# Redesigning a minibinder against a xylose isomerase-like TIM barrel

A phenylalanine sits on one of the target's helices, offering its aromatic ring to a binder in a site full of glutamates, histidines and glycine-rich loops. It belongs to a xylose isomerase-like TIM barrel domain-containing protein from Eubacteriales, and the sequence here may cover just one domain.

Target: MEVTMNQIGVMLESFHTDILSAIALAAKCRADGVQFYGGTGISDCDNLSTGEKLNIRKQLQKSGLTVSAVCADLGGHGFANESDNPQRIQKTKRIMQWTKELDCSIITTHLGVIPNEKNKTWHTLSDACKRLNELGEACEISVALETGSETVPDLKQFLTDINCPHIAVNYDPANLVMVTGDDPCMGVLQLHNKIVHVHVKDGIMLKKTDPAFIYNYFAEGGIEDFRLSDYFLETPLGKGSVDIPKWIKTLKSISYKGFYTIERETHLEDCFLEISSCVSLVRSLLK

Starting minibinder, 89 residues: SLFGPNRQPLYDFAKNPEIFNEKVKEQLLEKLRKRFKRWLKRRGIDYDKITKEDILEFLRAQADRQFNLDIDKFPPDFIEMVLEFFLNR

Modelled complex:
């Protein structure tokens, strides 16, 4: 039996409260680490005073929690709009600086929808990745692109073509089954050496559509005339299409040593109990 | 998550505005106004001629479409805050 330390994280935004309270809740869930937003909302690093940043670090240390990753996702269309990219890259640099202060070497983000051909958008995204790769090298940080806005084969081909050592993957199997229809275990094998962080989440696709259509709906602020719940649902672990035990076994088979960060993007009244149960389940599966 | 940064901070703000400082509230209200402007453009409504009902219809659509919730699940204080912010331009 292998004993692993600092392996189970929780996304603090899943608790729907202020960051200090969420850190306390993560400790009560018996998590080993946390992830949280660094570029938006109440924990946007540009909105935290020096004192607030110190209080976050003190609370993490007191709770025995490490930071598994900082979410640097800025929303919108990611890096697909060339005119936004200078400002977005500079913001990402500030998030990387905050991430280093947290003794963390991973940021996560959504790049944008990667096209399946090398059009203007593809080159805009490639150029952004080259700049992010330079920043990641300078800061000793991996920039982990989250799965789900394109198929795994398209993401794999893009990563191969740009050849950027500091651009990596944040693997979310639920985004794949809900949006793209990829097999979440085969996706692990395809991306294997690029995976540095994962989200433990489950879900089910209700209606197949173009992943770009779904992504653009969220990027535009959900103004399109349709209901999200007609297309997919996030579910409790084990109730969706991700075979969670098999997926974890597959990650072990590629010697994945990173965090398993639980993310629950639902509005349950008893989210603490749900997340606590997720921590226990994942810990049992990692034994 | 693919979707979280585009909706989670706004949901948390709408449900619990008191955990946000005034600077962050203004940032989130401005993000919401940008969505409202795109919503208006699709409907051919000029922002300079908006009504209270235009804002309420937009908020109902956001709650229903993104969260499967009725607008009455959000505090009246949040609704009044959005109305004041959008109408004062």
């Amino acid at each position: 039996m292998e004993v692993t330390m600092n392996q189970i994280g929780v996304m603090l935004e899943s608790f729907h409260t202020d960051i200090l309270s969420a850190i306390a809740l993560a400790a009560k869930c018996r998590a080993d680490g946390v992830q949280f937003y660094g570029g938006t909302g109440i924990s946007d690093c540009d909105n935290l005073s020096t004192g607030e940043k110190l209080n976050i670090r003190k609370q993490l240390q007191k709770s025995g929690l490490t930071v598994s990753a900082v979410c640097a996702d800025l929303g919108g269309h990611g890096f697909a709009n060339e005119s936004d990219n200078p400002q977005r890259i500079q913001k990402t640099k500030r998030i990387m600086q905050w991430t280093k202060e947290l003794d963390c070497s991973i940021i996560t983000t959504h790049l944008g929808v990667i096209p399946n051909e090398k059009n203007k958008t593809w080159h805009t995204l490639s150029d952004a990745c080259k700049r992010l790769n330079e920043l990641g090298e300078a800061c000793e940080i991996s920039v982990a692109l989250e799965t789900g806005s394109e198929t795994v084969p398209d993401l794999k081909q893009f990563l191969t073509d740009i050849n950027c050592p500091h651009i990596a993957v944040n693997y979310d199997p639920a985004n794949l089954v809900m949006v793209t229809g990829d097999d979440p275990c085969m996706g692990v094998l395809q991306l294997h050496n690029k995976i540095v962080h994962v989200h433990v989440k489950d879900g089910i696709m209700l209606k197949k559509t173009d992943p770009a259509f779904i992504y653009n709906y969220f990027a535009e602020g959900g103004i399109e005339d349709f209901r999200l719940s007609d297309y997919f649902l996030e579910t409790p672990l084990g109730k969706g299409s991700v075979d969670i035990p098999k997926w974890i076994k597959t990650l072990k088979s590629i010697s994945y040593k990173g965090f398993y960060t639980i993310e629950r993007e639902t509005h349950l009244e008893d989210c603490f109990l749900e997340i606590s149960s997720c921590v226990s389940l994942v810990r049992s599966l990692l034994k | 998550s693919l979707f979280g940064p585009n909706r989670q901070p706004l949901y948390d703000f709408a449900k619990n505005p008191e955990i946000f400082n005034e600077k962050v509230k203004e940032q989130l209200l401005e993000k919401l106004r940008k969505r409202f402007k795109r919503w208006l453009k699709r409907r051919g409504i000029d922002y300079d001629k908006i009504t209270k009902e235009d804002i309420l219809e937009f908020l109902r659509a956001q709650a229903d479409r993104q969260f499967n919730l009725d607008i009455d699940k959000f505090p009246p204080d949040f609704i009044e805050m959005v109305l004041e912010f959008f109408l004062n331009r």

That phenylalanine is the target's Phe218, and the binder's Phe3, Asn6 and Arg7 all begin by resting against it. The backbone of binder Ser1 hydrogen bonds to target His110, Glu146 and Glu263, while the binder's second and third helices meet the target between Glu220 and Arg227.

Each trial alters the running best, which is initially the starting design. All structures and effects described here come from computation, with no experiment behind them.

## Trial 1: F3Q

F3Q leaves predicted affinity about the same. Phe3, in the binder's N-terminal loop, lies against target Phe218 and Phe232. Glutamine keeps the Phe218 contact, loses Phe232 and hydrogen bonds through its backbone to target Glu265. The polar gain may offset the lost packing, and the change is not kept.

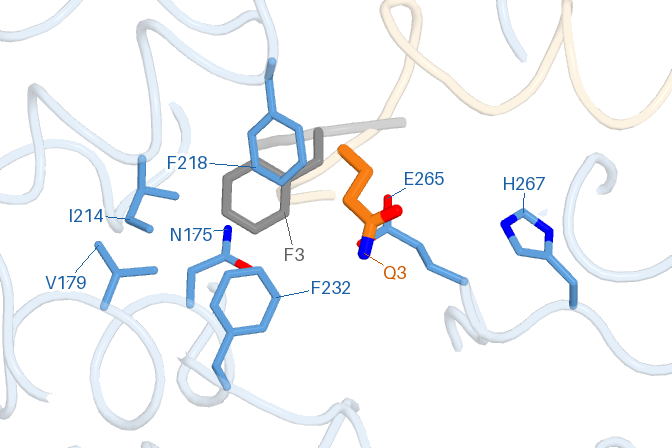
F3Q, with the old side chain in gray, the new one in orange and target residues including Phe218, Phe232 and Glu265 in blue. These views use one predicted model apiece and draw its polar contacts as dashes; some don't hold up in repeat predictions, and the text doesn't count them.

## Trial 2: P5Q, D12S and K23L

Together, P5Q, D12S and K23L come out behind in the prediction. Binder Gln5 keeps proline's neighbours and adds hydrogen bonds with target Thr40, Asp73 and Leu74. In helix 1, Ser12 still hydrogen bonds to target His16 but no longer packs against it. Binder position 23 only grazes the target either way.

Losing proline's rigidity might outweigh the new bonds, but no single change can be blamed. All are dropped.

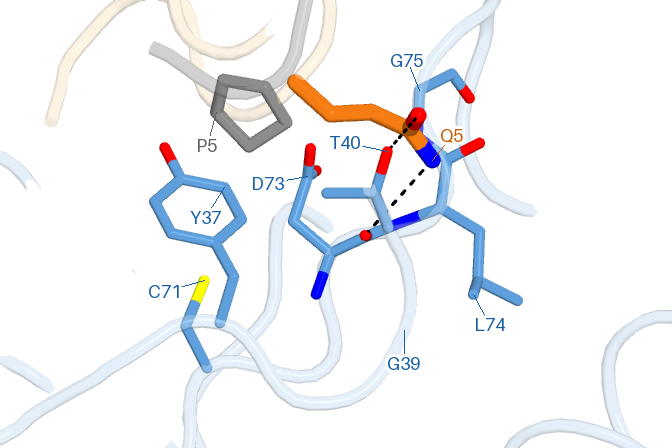
P5Q beside target Tyr37, Thr40, Asp73 and Leu74.

## Trial 3: G4A, K31R and R38F

With G4A, K31R and R38F, predicted affinity falls. Binder Ala4 trades glycine's backbone hydrogen bond to target Glu265 for contact with Tyr37. In the binder's helix 2, Arg31 gains a hydrogen bond to target Thr40, while Phe38 gives up arginine's salt bridge and hydrogen bond with target Glu220. The loss at either position could matter, and the starting design stays.

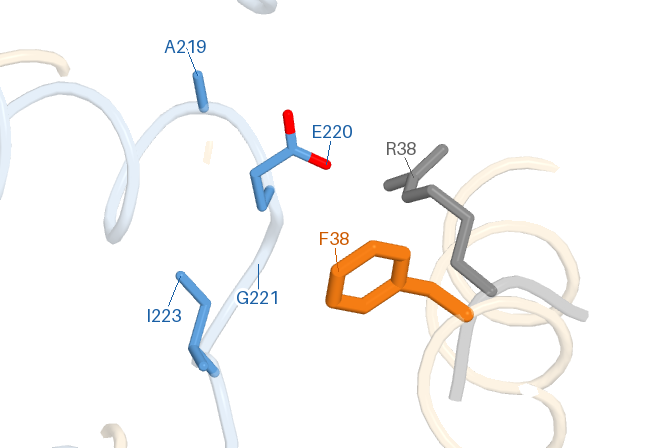
R38F near target Glu220 and Ile223.

## Trial 4: N6Y

The modelled interface improves with N6Y. Asn6, at the start of the binder's helix 1, touches target Gly75 and Phe218 and hydrogen bonds to the backbones of Gly76 and Phe218. Tyrosine abandons these to lie against target Thr40.

Next door, binder Pro5 gains a backbone hydrogen bond to Thr40 and packing with target Leu74 and Gly75, so the benefit may come from a better-seated loop. Tyr6 joins the running best.

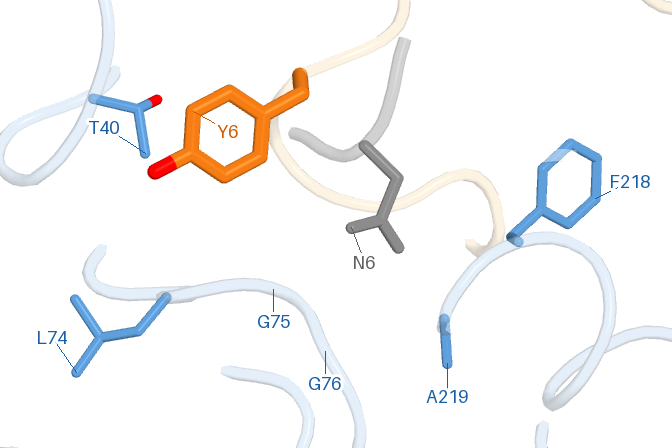
N6Y among target Thr40, Gly75, Gly76 and Phe218.

## Trial 5: V24S

Predicted affinity rises with V24S. In the binder's helix 2, valine rests against target Gly41 and Asn47. Serine hydrogen bonds to Asn47 and the Gly41 backbone, and nearby binder Asn21 gains bonds to target Glu52 and the Asn47 backbone. A small hydroxyl side chain plausibly suits this polar patch better than a branched hydrocarbon. Ser24 is carried forward.

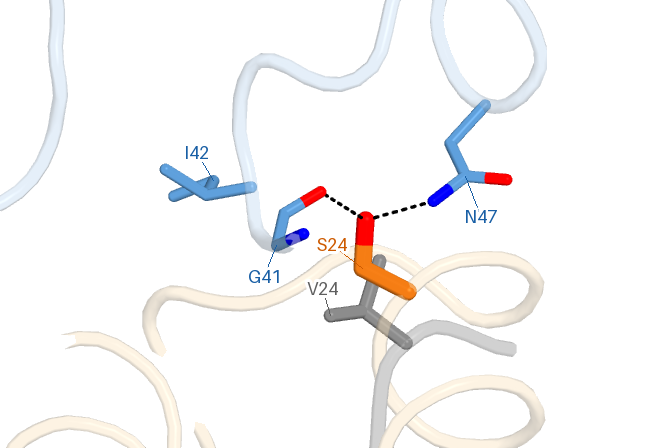
V24S next to target Gly41, Ile42 and Asn47.

## Trial 6: L83I

The predicted effect of L83I is neutral. Neither side chain makes lasting contact with the target from this position in the binder's helix 4, and the two are chemically alike. Leucine stays.

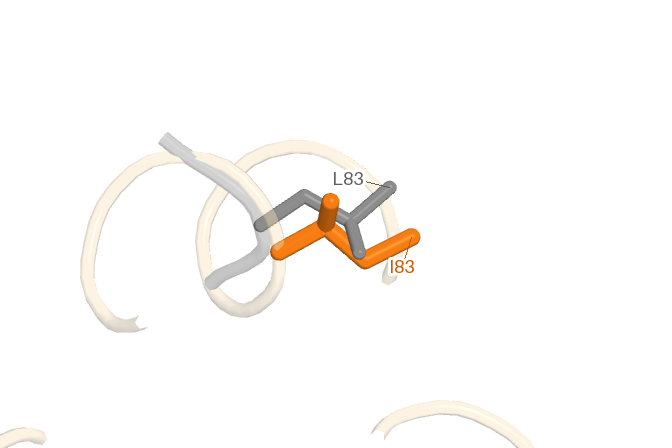
L83I, with no target residue close enough to be drawn.

## Trial 7: R38I

R38I comes out level in the prediction. Binder Arg38 forms a salt bridge with target Glu220, which isoleucine merely brushes. That bridge therefore seems to add little here, perhaps because water competes well for both charges. The running best keeps arginine.

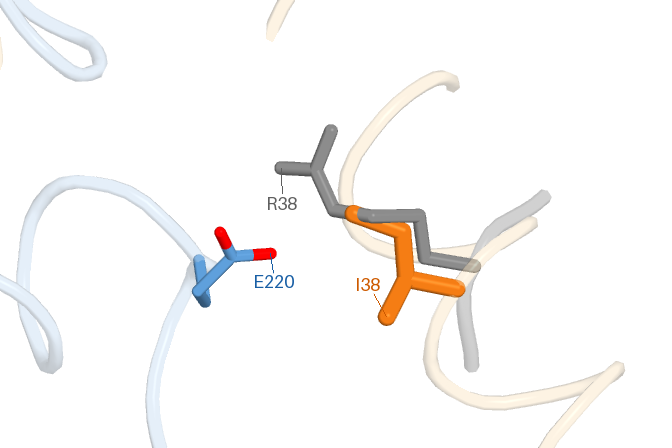
R38I beside target Glu220.

## Trial 8: Y11V

The modelled interface deteriorates with Y11V. In the running best, Tyr11 reaches from helix 1 to target His16 and Leu268, and hydrogen bonds to the Leu268 backbone. Valine touches target His267 instead. It probably lacks the length and the polar tip to span this gap, so tyrosine is retained.

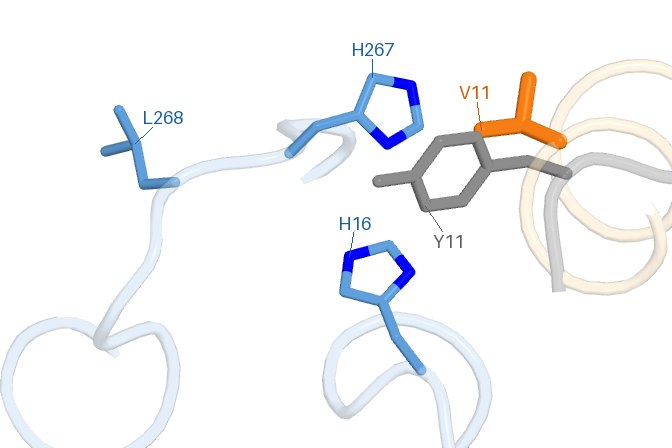
Y11V with target His16, His267 and Leu268.

## Trial 9: F20K

Predicted affinity falls sharply with F20K. Phe20, in the loop between the binder's first two helices, sits against target Ile42. Lysine finds no stable partner, and the binder shifts position, with its Pro5 and Tyr6 losing contacts to target Thr40.

This suggests that the hydrophobic contact with Ile42 helps hold the binder in place, a job poorly suited to a flexible, charged side chain. Phe20 stays.

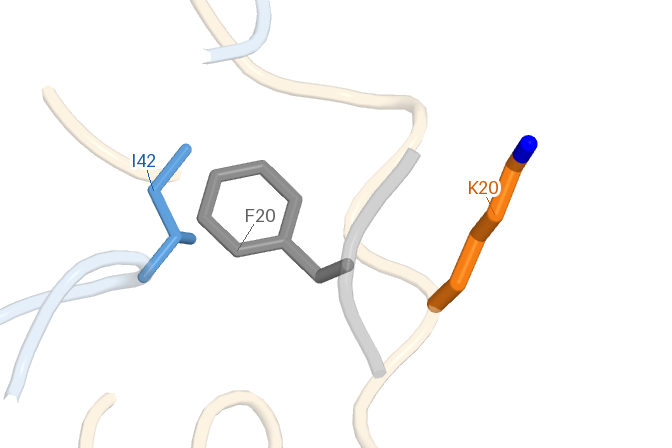
F20K near target Ile42.

## Trial 10: F3H

F3H has a negative predicted effect. Binder Phe3 now lies among target Phe218, Leu228, Phe232, Glu265 and Thr266. Histidine settles elsewhere, against target Gly75, His110 and Tyr215, with hydrogen bonds to Asp73, Gly76 and His110. Binder Pro5 also loses its packing against target Thr40.

Glutamine is tolerated here in the starting design, so this relocation is a likelier cause than polarity alone. The change is discarded.

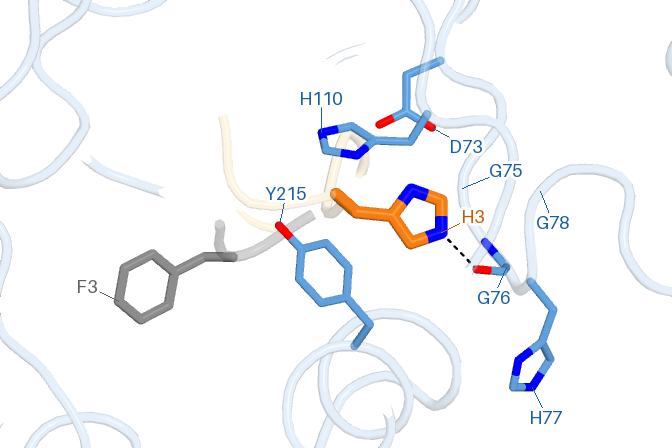
F3H, with the old binder laid onto the new pose, near target Asp73, Gly75, His110 and Tyr215.

## Trial 11: G4D, N68E and D77E

The combination of G4D, N68E and D77E comes out ahead in the prediction. Asn68, in the loop after the binder's helix 3, has no steady partner at this stage. Glutamate forms a salt bridge with target Arg227 and hydrogen bonds to Ser229 and the Leu228 and Ser229 backbones, where its length and negative charge appear well matched.

Binder Asp4 leans on target Phe218, whereas glycine made only glancing contacts, and binder Leu2 and Phe3 now engage target His110. Binder position 77 has no regular contact before or after. The credit cannot be divided, and all three changes enter the running best.

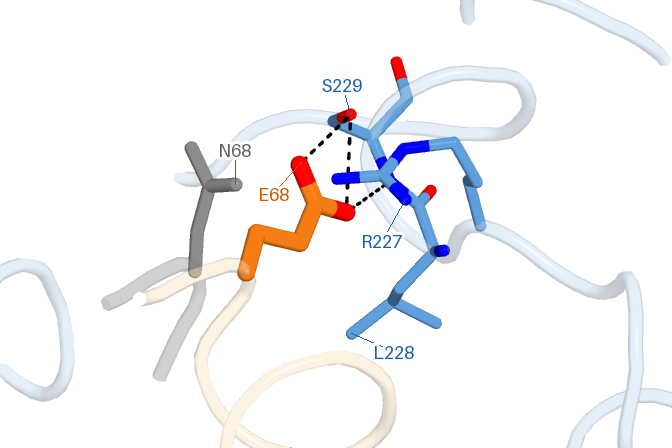
N68E beside target Arg227, Leu228 and Ser229.

## Trial 12: R43K

Predicted affinity holds steady with R43K. Arg43, in the binder's helix 2, pairs with target Glu224, while lysine keeps the charge but loses the contact. As in trial 7, a salt bridge from this helix looks dispensable. Arginine remains.

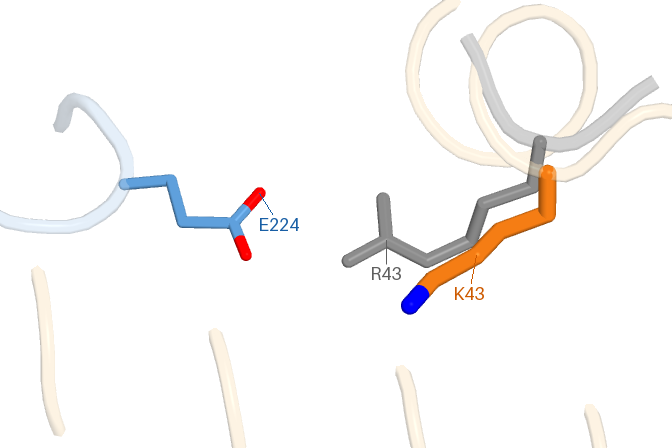
R43K near target Glu224.

## Trial 13: Y6M, Q66V and F67W

Y6M, Q66V and F67W together have a negative predicted effect. Binder Met6 touches target Thr40 as tyrosine does, and neither ring at binder position 67 holds a contact. The clearest loss is in helix 3, where Gln66 hydrogen bonds to the backbone of target Gly221 and valine's side chain cannot. That is a plausible cause, though it is not tested alone. None of the changes is kept.

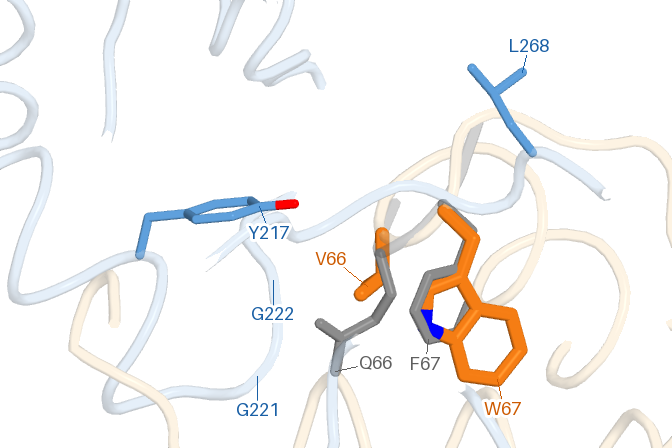
Q66V and F67W with target Tyr217, Gly221, Gly222 and Leu268.

## Trial 14: N21F, R65M and Q66D

With N21F, R65M and Q66D, the modelled interface deteriorates. Binder Phe21 replaces hydrogen bonds to target Asn47 and Glu52 with packing against the target's Ile19, Leu48 and Glu52. Binder Met65 keeps its backbone bond to target Tyr217, but its packing moves from Glu224 to Tyr217, Gly222 and Ile223.

Binder Asp66, shorter than glutamine and lacking its side-chain donor, loses the bond to target Gly221. This echoes the previous trial, although the other changes could equally be responsible. The running best stands.

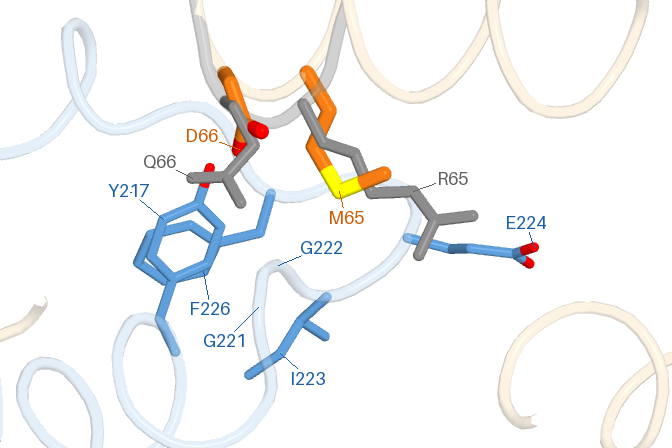
R65M and Q66D beside target Tyr217 and Gly221 through Glu224.

## Trial 15: F20Y

F20Y makes little difference to predicted affinity. Tyrosine preserves the packing against target Ile42 that lysine loses, which supports the idea that the ring matters and an added hydroxyl is tolerated. Phenylalanine is kept.

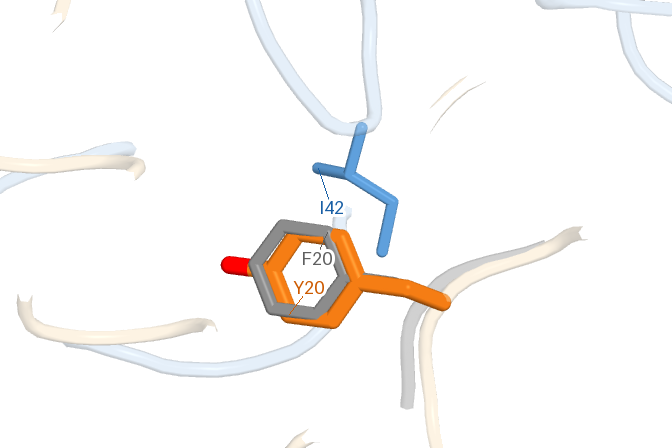
F20Y beside target Ile42.

## Trial 16: F3Y

The modelled interface is about as good with F3Y. Binder Phe3 now occupies a pocket lined by target His110, Gly148, Ser149, Val179, Ile214, Tyr215 and Phe218. Tyrosine fits much the same way, losing Val179 and adding a hydrogen bond to the Gly148 backbone. The exchange seems even and is not carried forward.

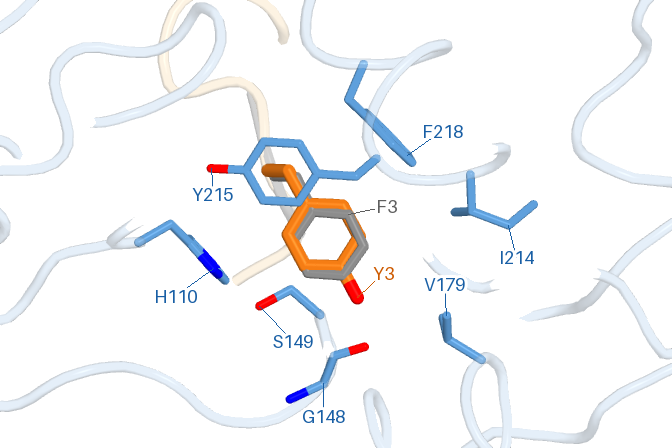
F3Y among target His110, Gly148, Val179, Tyr215 and Phe218.

## The final design

The best design overall comes from trial 11 and carries G4D, N6Y, V24S, N68E and D77E. It comes out far ahead of the start in the prediction, and its interface is modelled with confidence.

Final sequence: SLFDPYRQPLYDFAKNPEIFNEKSKEQLLEKLRKRFKRWLKRRGIDYDKITKEDILEFLRAQADRQFELDIDKFPPEFIEMVLEFFLNR

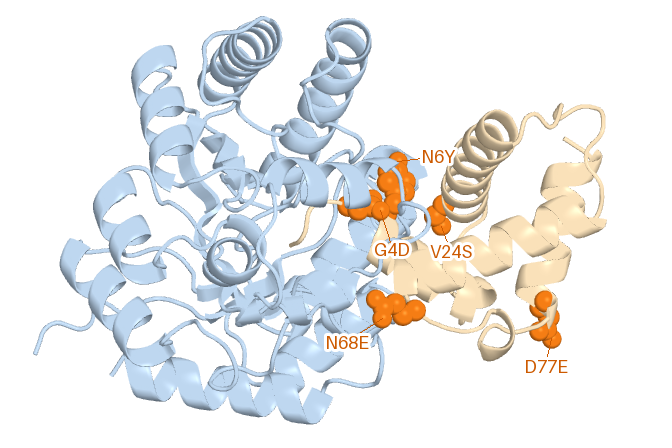
The whole final complex, with the target in pale blue, the binder in pale orange and the side chains that differ from the start as orange spheres.

## What this target wants from a binder

The predictions favor an N-terminal loop nestled into the site, with the backbone of binder Ser1 bonded to the polar cluster around target His110 and Glu146. Phenylalanine or tyrosine at binder position 3 fills the pocket beside target Phe218. Glutamine is tolerated there in the starting design, but histidine is best avoided. Binder Pro5 and Tyr6 suit the patch around target Thr40.

Further along the binder, the models favor an aromatic ring at position 20 against target Ile42, where lysine brings the largest predicted loss. They prefer tyrosine to valine at position 11 and serine to valine at position 24, although Tyr11's contacts and Ser24's hydrogen bonds do not persist in the final model.

Evidence from grouped changes is less certain, but it points to glutamate at binder position 68 facing target Arg227, with aspartate at position 4 beside Phe218. It also argues for keeping the amides of binder Asn21 and Gln66, which bond to target Glu52 and Gly221 respectively. The salt bridges from binder Arg38 and Arg43 appear to matter less, since each can be lost alone at little predicted cost.